The starting design is a 124-residue nanobody that sits against dTDP-4-dehydrorhamnose 3,5-epimerase from Flavobacteriaceae, mainly through CDR2 and CDR3. All structures and binding outcomes here are computed rather than measured.

Target sequence: MQFIETGFKDLWLIEPDIFQDQRGYFFEAFNAKEFKKSTGIDTVFVQQNQSKSTNNVLRGMHLQIGEAAQAKLVHILKGKVLDVVVDLRRGEPTFGNYYSVELSGENQRQLYVPRGMAHGFLVLEEDTLFTYSCDNYYNPQAELTLRYDDSDIQIEWPKLEGLKLSPKDQAGLDLKKVLEKMYG

Starting nanobody: EVQLVESGGGLVQPGGSLRLSCAASGRTSNVNVMGWYRQAPGKGRELVAGISARTGLAGYADSVKGRFTISRDNAKNTLYLQMNSLRPEDTAVYYCAFLIRRRIGDIYRLYPYWGQGTLVTVSS

The predicted pose of the binder on its target:
């Protein structure tokens, strides 16, 4: 596993060591010993989620706050997304900034998202299988949605025509309101 | 390339105040974050405060919250750190840093560019 610094504390891009032969491929998708050695982070994943989405679906920008905060390890099994995280941690120099990266079944990249970052993605291929592992359980009372098109953050999405969003994601809060609920 | 020059350090009594300045020159178009770090003798470099170039939102280390204020003057291309209620444990070399977005292939990272540092000594 190759661990790539993003310039955001505890936000890690991970590239696998893929072993390929005539039968297909093999790689260690997660190795806790290597993860702790390279990142210094002790983590125990307690829940894993999976979705299948059509092209142009946008999901996000989600986080859970307080004691229900979640770190996530994101991995696309098939298809392609633009994965985006927004840093809402007031104690970090990257507060109010975002990071984006393409994750796909072809590159097998993973993104480890620390607690305090809002996460979302834009689906770039049909039938994209999106998975992530979390270090804390789903708690709907702690969930916040930051608006994907927030005017202060100004995430540069590659294409916005024909987007498919849930009503919850369409009704996302602006940055000011999210910060009031997080720190308020 | 960006060049950063800090000033404003010195000797001050506990409870006193100092204002640090960081003058930036050169290319600053891809700056995402502007920040202050410090390094006390025998310790690692730690974040003190940062401000987003995109949003103007500021973040602070817990040890300085309520005492230090980060700000910028875009017309002068200058970053400031106002340090109030100074304590002996604030004694350190203070570094200005800009985190600049660089893209290599289809991946980008924020890369730090550092000034040379300015010494702050807090003692009676």
């Amino acid at each position: 596993m190759q661990f790539i610094e993003t310039g955001f504390k505890d936000l890690w891009l991970i590239e696998p060591d893929i072993f390929q032969d005539q039968r297909g491929y093999f790689f260690e998708a997660f190795n806790a010993k290597e993860f702790k050695k390279s990142t210094g982070i002790d983590t125990v994943f307690v829940q894993q989620n999976q979705s299948k989405s059509t092209n142009n679906v946008l999901r996000g920008m989600h986080l859970q706050i307080g004691e229900a905060a979640q770190a996530k390890l994101v991995h696309i099994l098939k298809g392609k997304v633009l994965d985006v995280v927004v840093d809402l941690r007031r104690g970090e120099p990257t507060f109010g900034n975002y990071y984006s990266v393409e994750l796909s079944g072809e590159n097998q990249r993973q993104l480890y998202v620390p607690r305090g970052m809002a996460h979302g993605f834009l689906v770039l291929e049909e039938d994209t299988l999106f998975t992530y592992s979390c270090d804390n359980y789903y708690n709907p009372q702690a969930e916040l949605t930051l608006r994907y098109d927030d005017s202060d953050i100004q995430i540069e999405w590659p294409k916005l025509e024909g987007l498919k969003l849930s009503p919850k994601d369409q009704a996302g809060l602006d940055l000011k309101k999210v910060l009031e609920k997080m720190y308020g | 390339e960006v060049q950063l020059v800090e000033s404003g350090g010195g000797l001050v009594q506990p409870g006193g105040s100092l204002r640090l300045s960081c003058a930036a020159s050169g290319r600053t178009s891809n700056v995402n974050v502007m920040g202050w770090y410090r390094q006390a003798p025998g310790k690692g470099r730690e974040l003190v405060a940062g401000i987003s170039a995109r949003t103007g939102l500021a973040g602070y280390a817990d040890s300085v919250k309520g005492r230090f204020t980060i700000s910028r003057d875009n017309a002068k291309n200058t970053l400031y750190l106002q340090m109030n209620s100074l304590r002996p444990e604030d004694t350190a070399v203070y570094y200005c840093a800009f985190l600049i977005r660089r893209r290599i292939g289809d991946i980008y990272r924020l890369y730090p560019y550092w000034g040379q540092g300015t010494l702050v000594t807090v003692s009676s």

Numbering is sequential along each chain, and residues are the binder's unless assigned to the target. In CDR3, I107 rests on target L13 and R109, Y108 hydrogen-bonds to the target strand Y98–S100, and L110 lies on target G7 and F8, pairing backbones with target T6. In CDR2, S52 hydrogen-bonds to target N97, and R54 to the backbone of target I153 and Q154. V33 in CDR1 covers target P93 and T94. Each mutant is compared with the template, the best design so far.

Mutant V33L+S52R+T55E+Y108V gives a large loss in predicted affinity. No reliable pose emerges. Valine cannot make the side-chain hydrogen bonds of Y108, and arginine may be too long for the serine's place beside target N97, but neither effect is isolated.

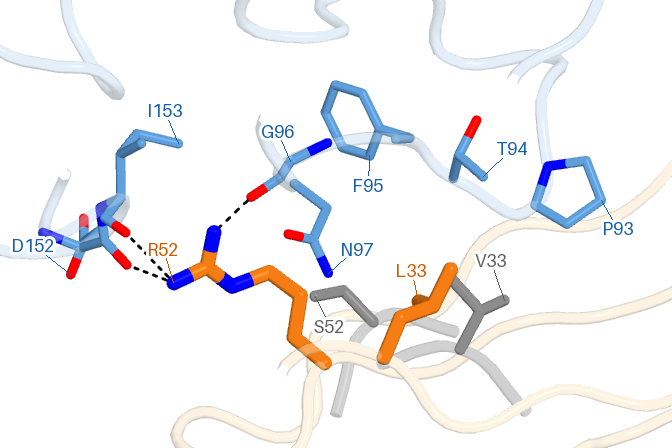
S52R and V33L near target P93, T94 and N97, with old side chains gray, new ones orange and target residues blue. Only one of the repeated predictions is pictured each time, with dashes for its possible hydrogen bonds; the text goes by what most predictions agree on, which may be fewer bonds.

The modelled interaction between the target and G59D+I107K+Y108I+L110Y suffers severely. The mutant cannot be placed with confidence. It alters much of the CDR3 contact surface at once, including putting a positive charge where I107 meets target L13 and R109.

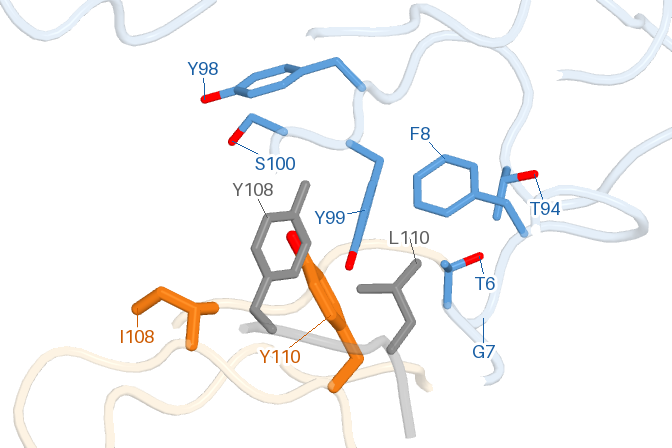
L110Y and Y108I laid onto the earlier pose, near target T6–F8 and Y98–S100.

For V33L+S52A+L110K, the computed call is strongly unfavorable. Again the pose is uncertain. Alanine lacks the hydroxyl that bonds to target N97, and a charged lysine probably suits target F8 less well than leucine does.

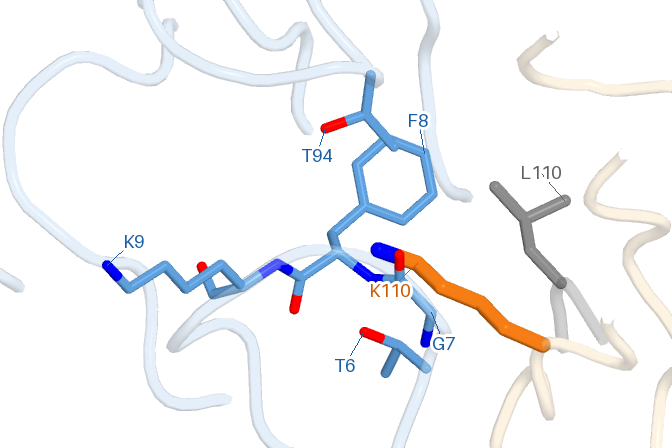
L110K laid onto the earlier pose, near target T6, G7 and F8.

L57F+Y108R is expected to leave the binder far less able to bind. With no dependable pose, the cause is open. Arginine replaces the ring lying on target Y99, while phenylalanine enlarges a CDR2 residue that only grazes target F95, G96 and L175.

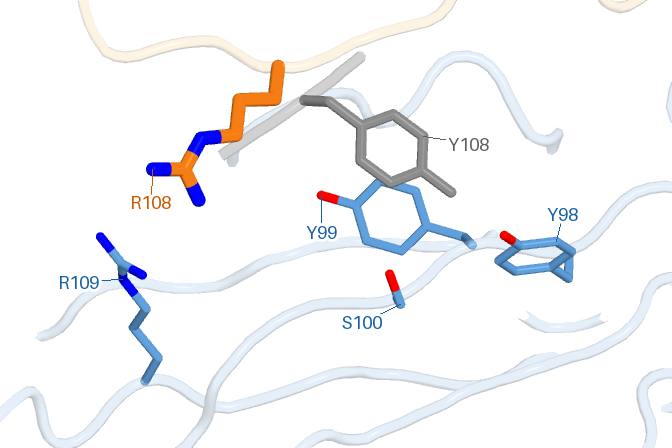
Y108R laid onto the earlier pose, near target Y98–S100 and R109.

R54L+T55S+L110I brings a steep fall in predicted affinity. The model settles on no pose. Leucine gives up the side-chain hydrogen bonds of R54, and isoleucine's branching near the backbone may disturb the pairing with target T6.

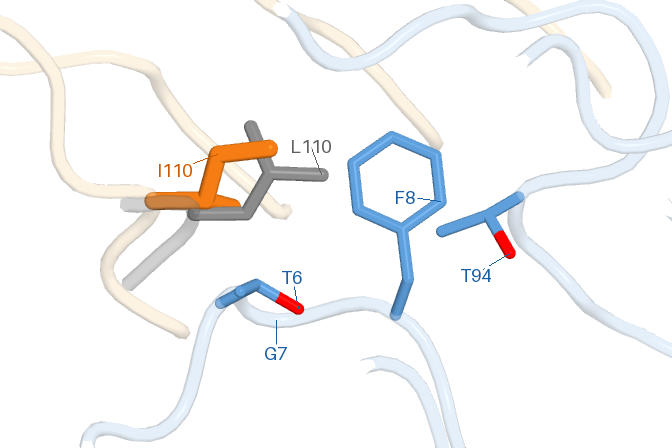
L110I laid onto the earlier pose, near target T6, G7 and F8.

The predicted interaction with N32R+T55S+Y108P benefits, and this mutant becomes the template. P108 keeps the backbone hydrogen bond and packing with target Y99, so the tyrosine's other bonds appear dispensable here. Proline may also stiffen the loop. S55 settles against target D152, and R32 skims target N97, Y98 and E156. Binder R109 gains a salt bridge to target E5, though S52 loses its bond to target N97.

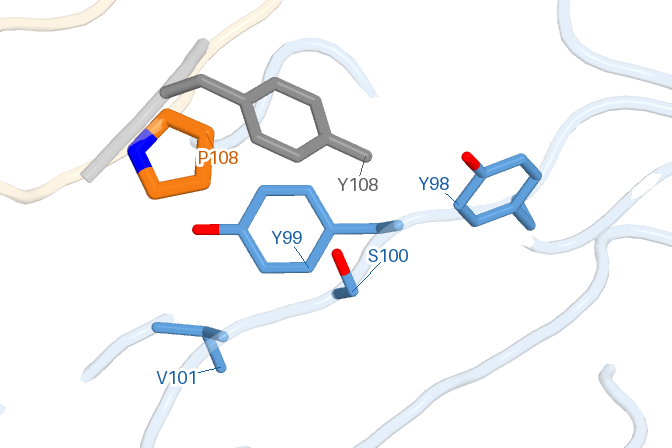
Y108P beside target Y98–V101.

The computed verdict on V33L+R54Y+G59L+D106Y is unfavorable. The binder adopts a different pose, with L33 on target G96 instead of P93 and T94. The template's salt bridges from R54 to target E156 and from D106 to target R109 disappear, and the new tyrosine contacts apparently do not compensate.

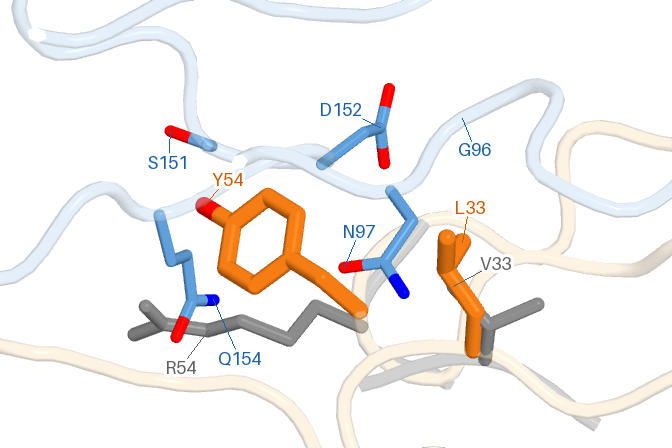
R54Y and V33L near target G96, S151 and Q154, with the old binder laid onto the new pose.

G59V+I100V is predicted to leave the binder less able to bind. V59 reaches target R90 and F95, where glycine had no lasting contact, while position 100 stays off the interface. In CDR3, I107 parts from target R109 and binder R109 from target E5, which may offset the added packing.

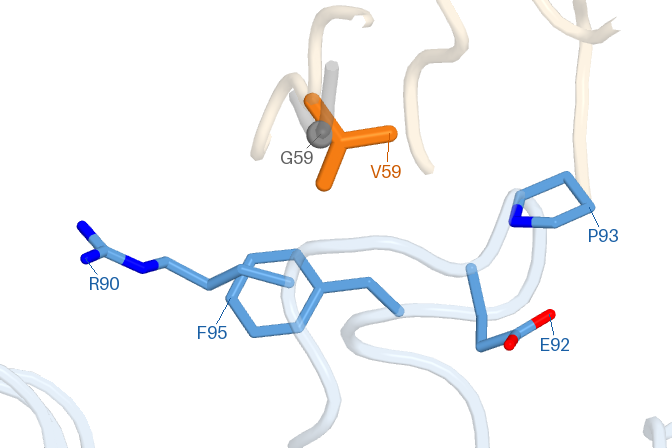
G59V near target R90, P93 and F95.

G59V+R103E+I104T+G105Q yields a gain in predicted affinity and is the new template. V59 again meets target F95, R32 bonds to the backbone of target Y98, and S52 recovers its bond to target N97. The salt bridges of D106 and binder R109 are lost. The swapped CDR3 residues hardly reach the target and may act through loop shape. Since G59V also appears in the preceding loss, its effect is unresolved.

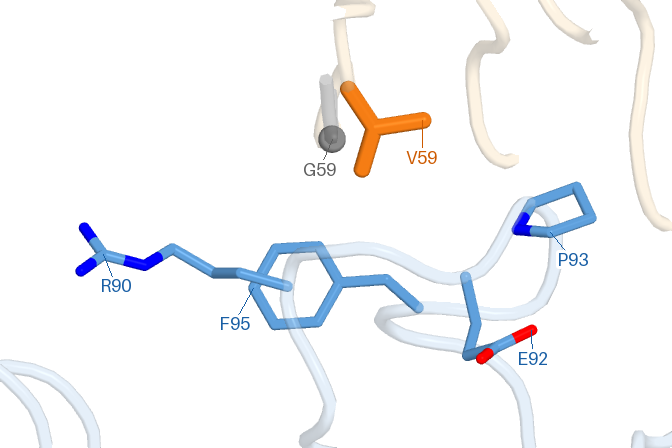
G59V beside target R90, E92 and F95.

The modelled interaction with V33L+S55V+I107L suffers badly. No trustworthy pose remains. Valine removes a hydroxyl beside target D152, and the leucines reshape the contacts with target P93 and T94 and with target I4 and L13. These modest chemical changes may disrupt a close fit.

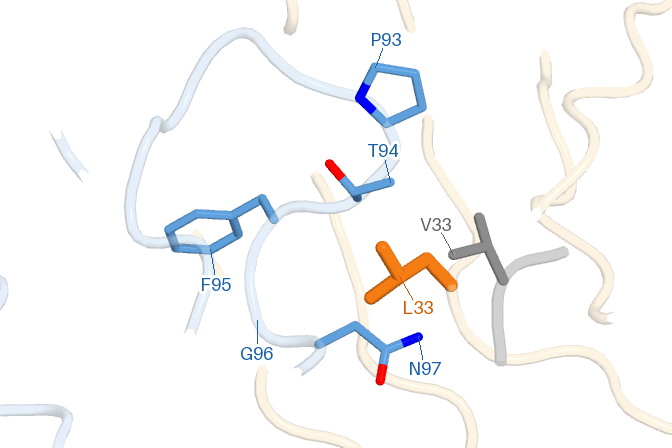
V33L near target P93–N97.

For R54I+R101L, the computed call is favorable, and both swaps enter the template. I54 gives up the salt bridge to target E156 but lies against target I153, with its own backbone bonded to target Q154. Hydrophobic fit plausibly replaces the charge pair, although L101, which makes no lasting contact, could contribute indirectly.

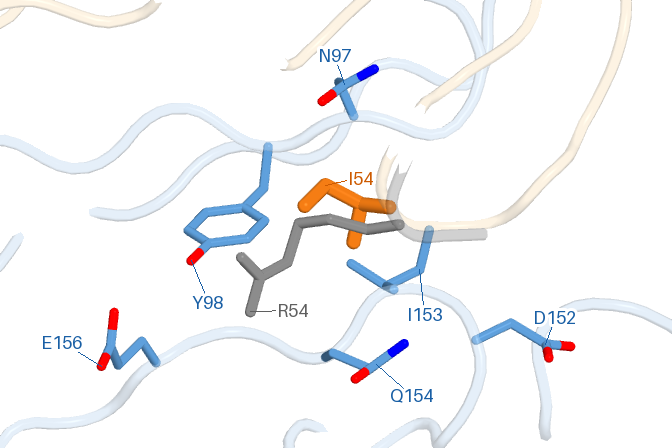
R54I near target I153, Q154 and E156.

V59G+P108F is expected to make the binder less able to bind. Glycine loses the contact that V59 now makes with target G91. F108 retains the backbone bond to target Y99 but no longer nestles against it, despite its larger size. S55 also leaves target G96.

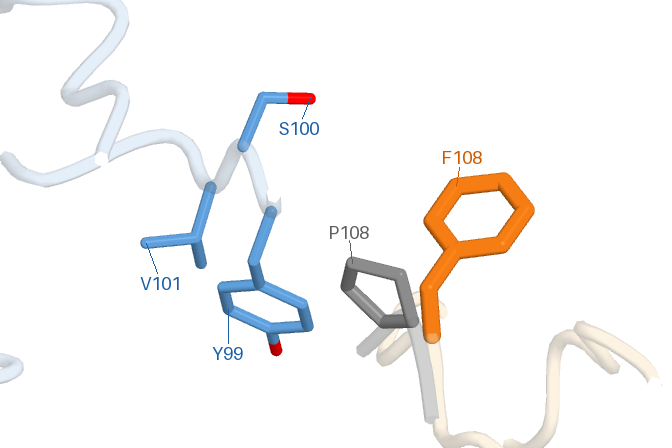
P108F beside target Y99–V101.

L57I+I107W+P108V produces a large loss in predicted affinity. The complex is too uncertain to read. Tryptophan may overfill the patch formed by target I4, L13 and R109, and isoleucine may not reproduce the fit of L57 against target F95 and the helix residues L175 and L179.

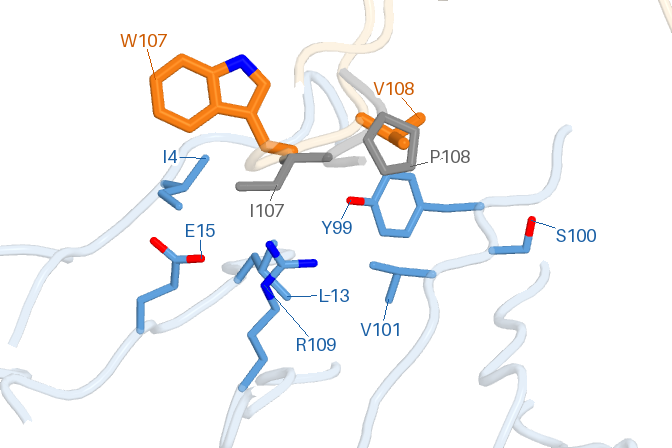
I107W and P108V laid onto the earlier pose, near target I4, L13 and Y99.

The predicted interaction with R32I+I107E suffers heavily. E107 abandons the hydrophobic patch and sits near target E15, where like charges probably repel. I32 still touches target N97 but loses the hydrogen bonds to target N97 and Y98. S52 and I54 lose contacts too.

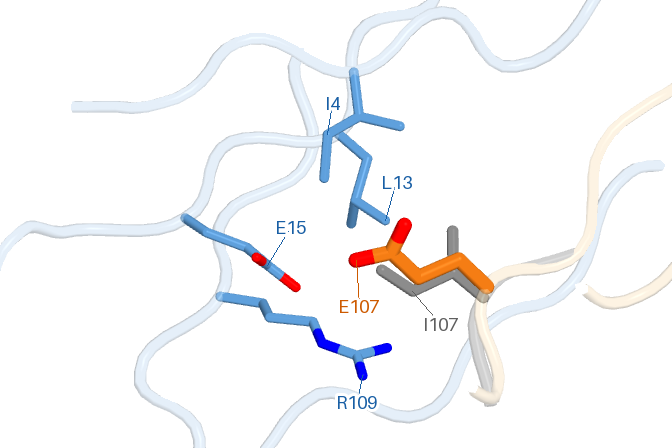
I107E near target I4, L13, E15 and R109.

The modelled effect of S55R+L57Y is unfavorable. R55 forms a salt bridge with target D152, and Y57 hydrogen-bonds to the same residue. However, S52 and S55 lose their bonds to target G96, I54 leaves target I153 and Q154, and position 57 leaves target L179. The larger side chains seem to displace CDR2.

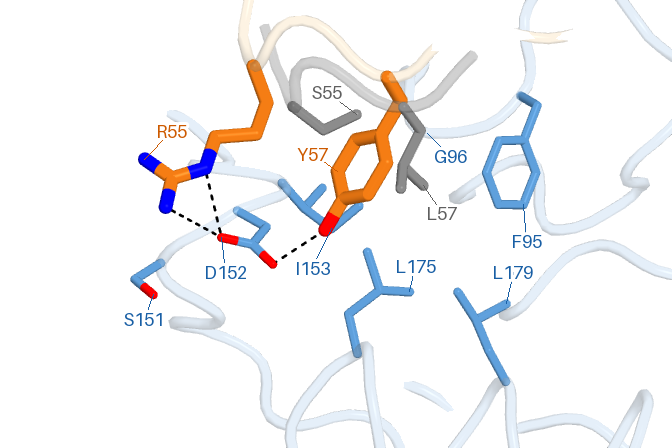
L57Y and S55R near target G96, D152, L175 and L179.

I54M+L110Q is predicted to leave the binder much less able to bind. M54 holds no stable contact. Q110 keeps target F8 but trades the backbone pairing with target T6 for a bond to target Y98, while R32 loses its hydrogen bonds. Both ends of the interface appear to loosen.

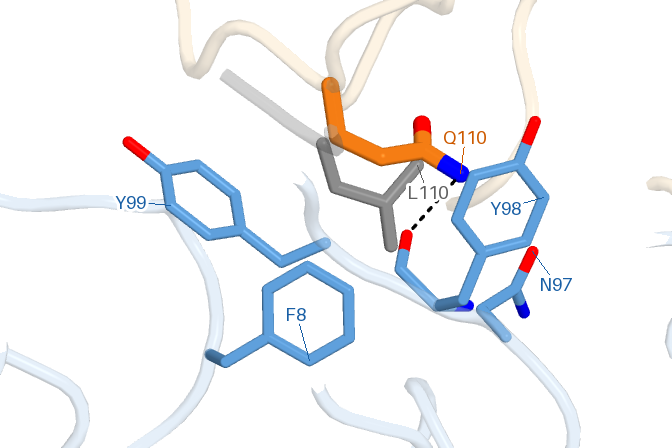
L110Q near target F8 and Y98, with the old binder laid onto the new pose.

S52T+R109N+L110V gives a sharp drop in predicted affinity. The pose shifts, and T52 bonds to target D152 instead of G96 and N97. N109 loses target I4, and V110 no longer pairs with target T6. R32 moves to target I153 and E156, where its new bonds seem insufficient.

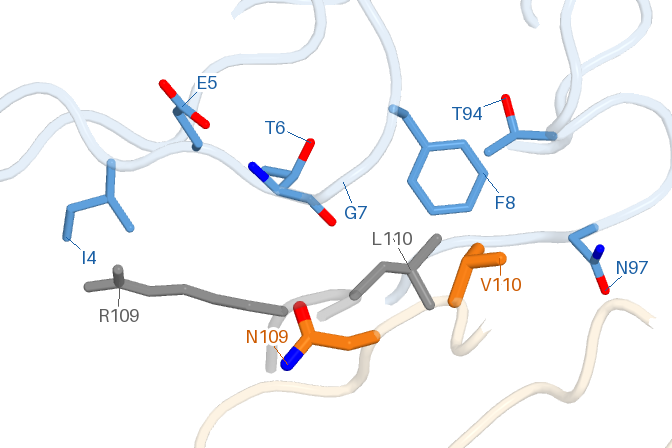
L110V and R109N near target I4–F8 and N97.

The best design is the R54I+R101L mutant, which also carries N32R+T55S+Y108P and G59V+R103E+I104T+G105Q. Its interface is modelled with confidence, and its predicted binding is far better than the start's.

Final nanobody: EVQLVESGGGLVQPGGSLRLSCAASGRTSNVRVMGWYRQAPGKGRELVAGISAISGLAVYADSVKGRFTISRDNAKNTLYLQMNSLRPEDTAVYYCAFLILRETQDIPRLYPYWGQGTLVTVSS

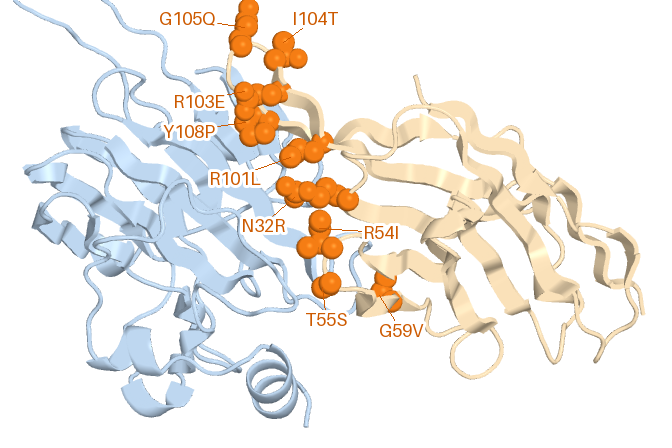
The final complex, with the target pale blue, the binder pale orange and side chains that differ from the start as orange spheres.

The predictions favor close hydrophobic fit combined with backbone hydrogen bonds, although every swap was made alongside others and single-position preferences remain inferences. In CDR3, they favor isoleucine at 107 against target I4, L13 and R109, proline at 108 against target Y99, and leucine at 110 against target T6–F8, with binder R109 resting on target I4. In CDR2, they favor small serines at 52 and 55 bonding around target G96 and N97, isoleucine at 54 on target I153, and leucine at 57 against target F95, L175 and L179. Valine at 59 is compatible. In CDR1, they favor arginine at 32 along target N97 and Y98, and valine at 33 over target P93 and T94.

Every mutant that replaces V33, S52, L57, I107 or L110 is predicted to bind worse. The models argue against charge at 107, extra bulk at 55 and 57, and adding salt bridges at the cost of backbone bonds and packing.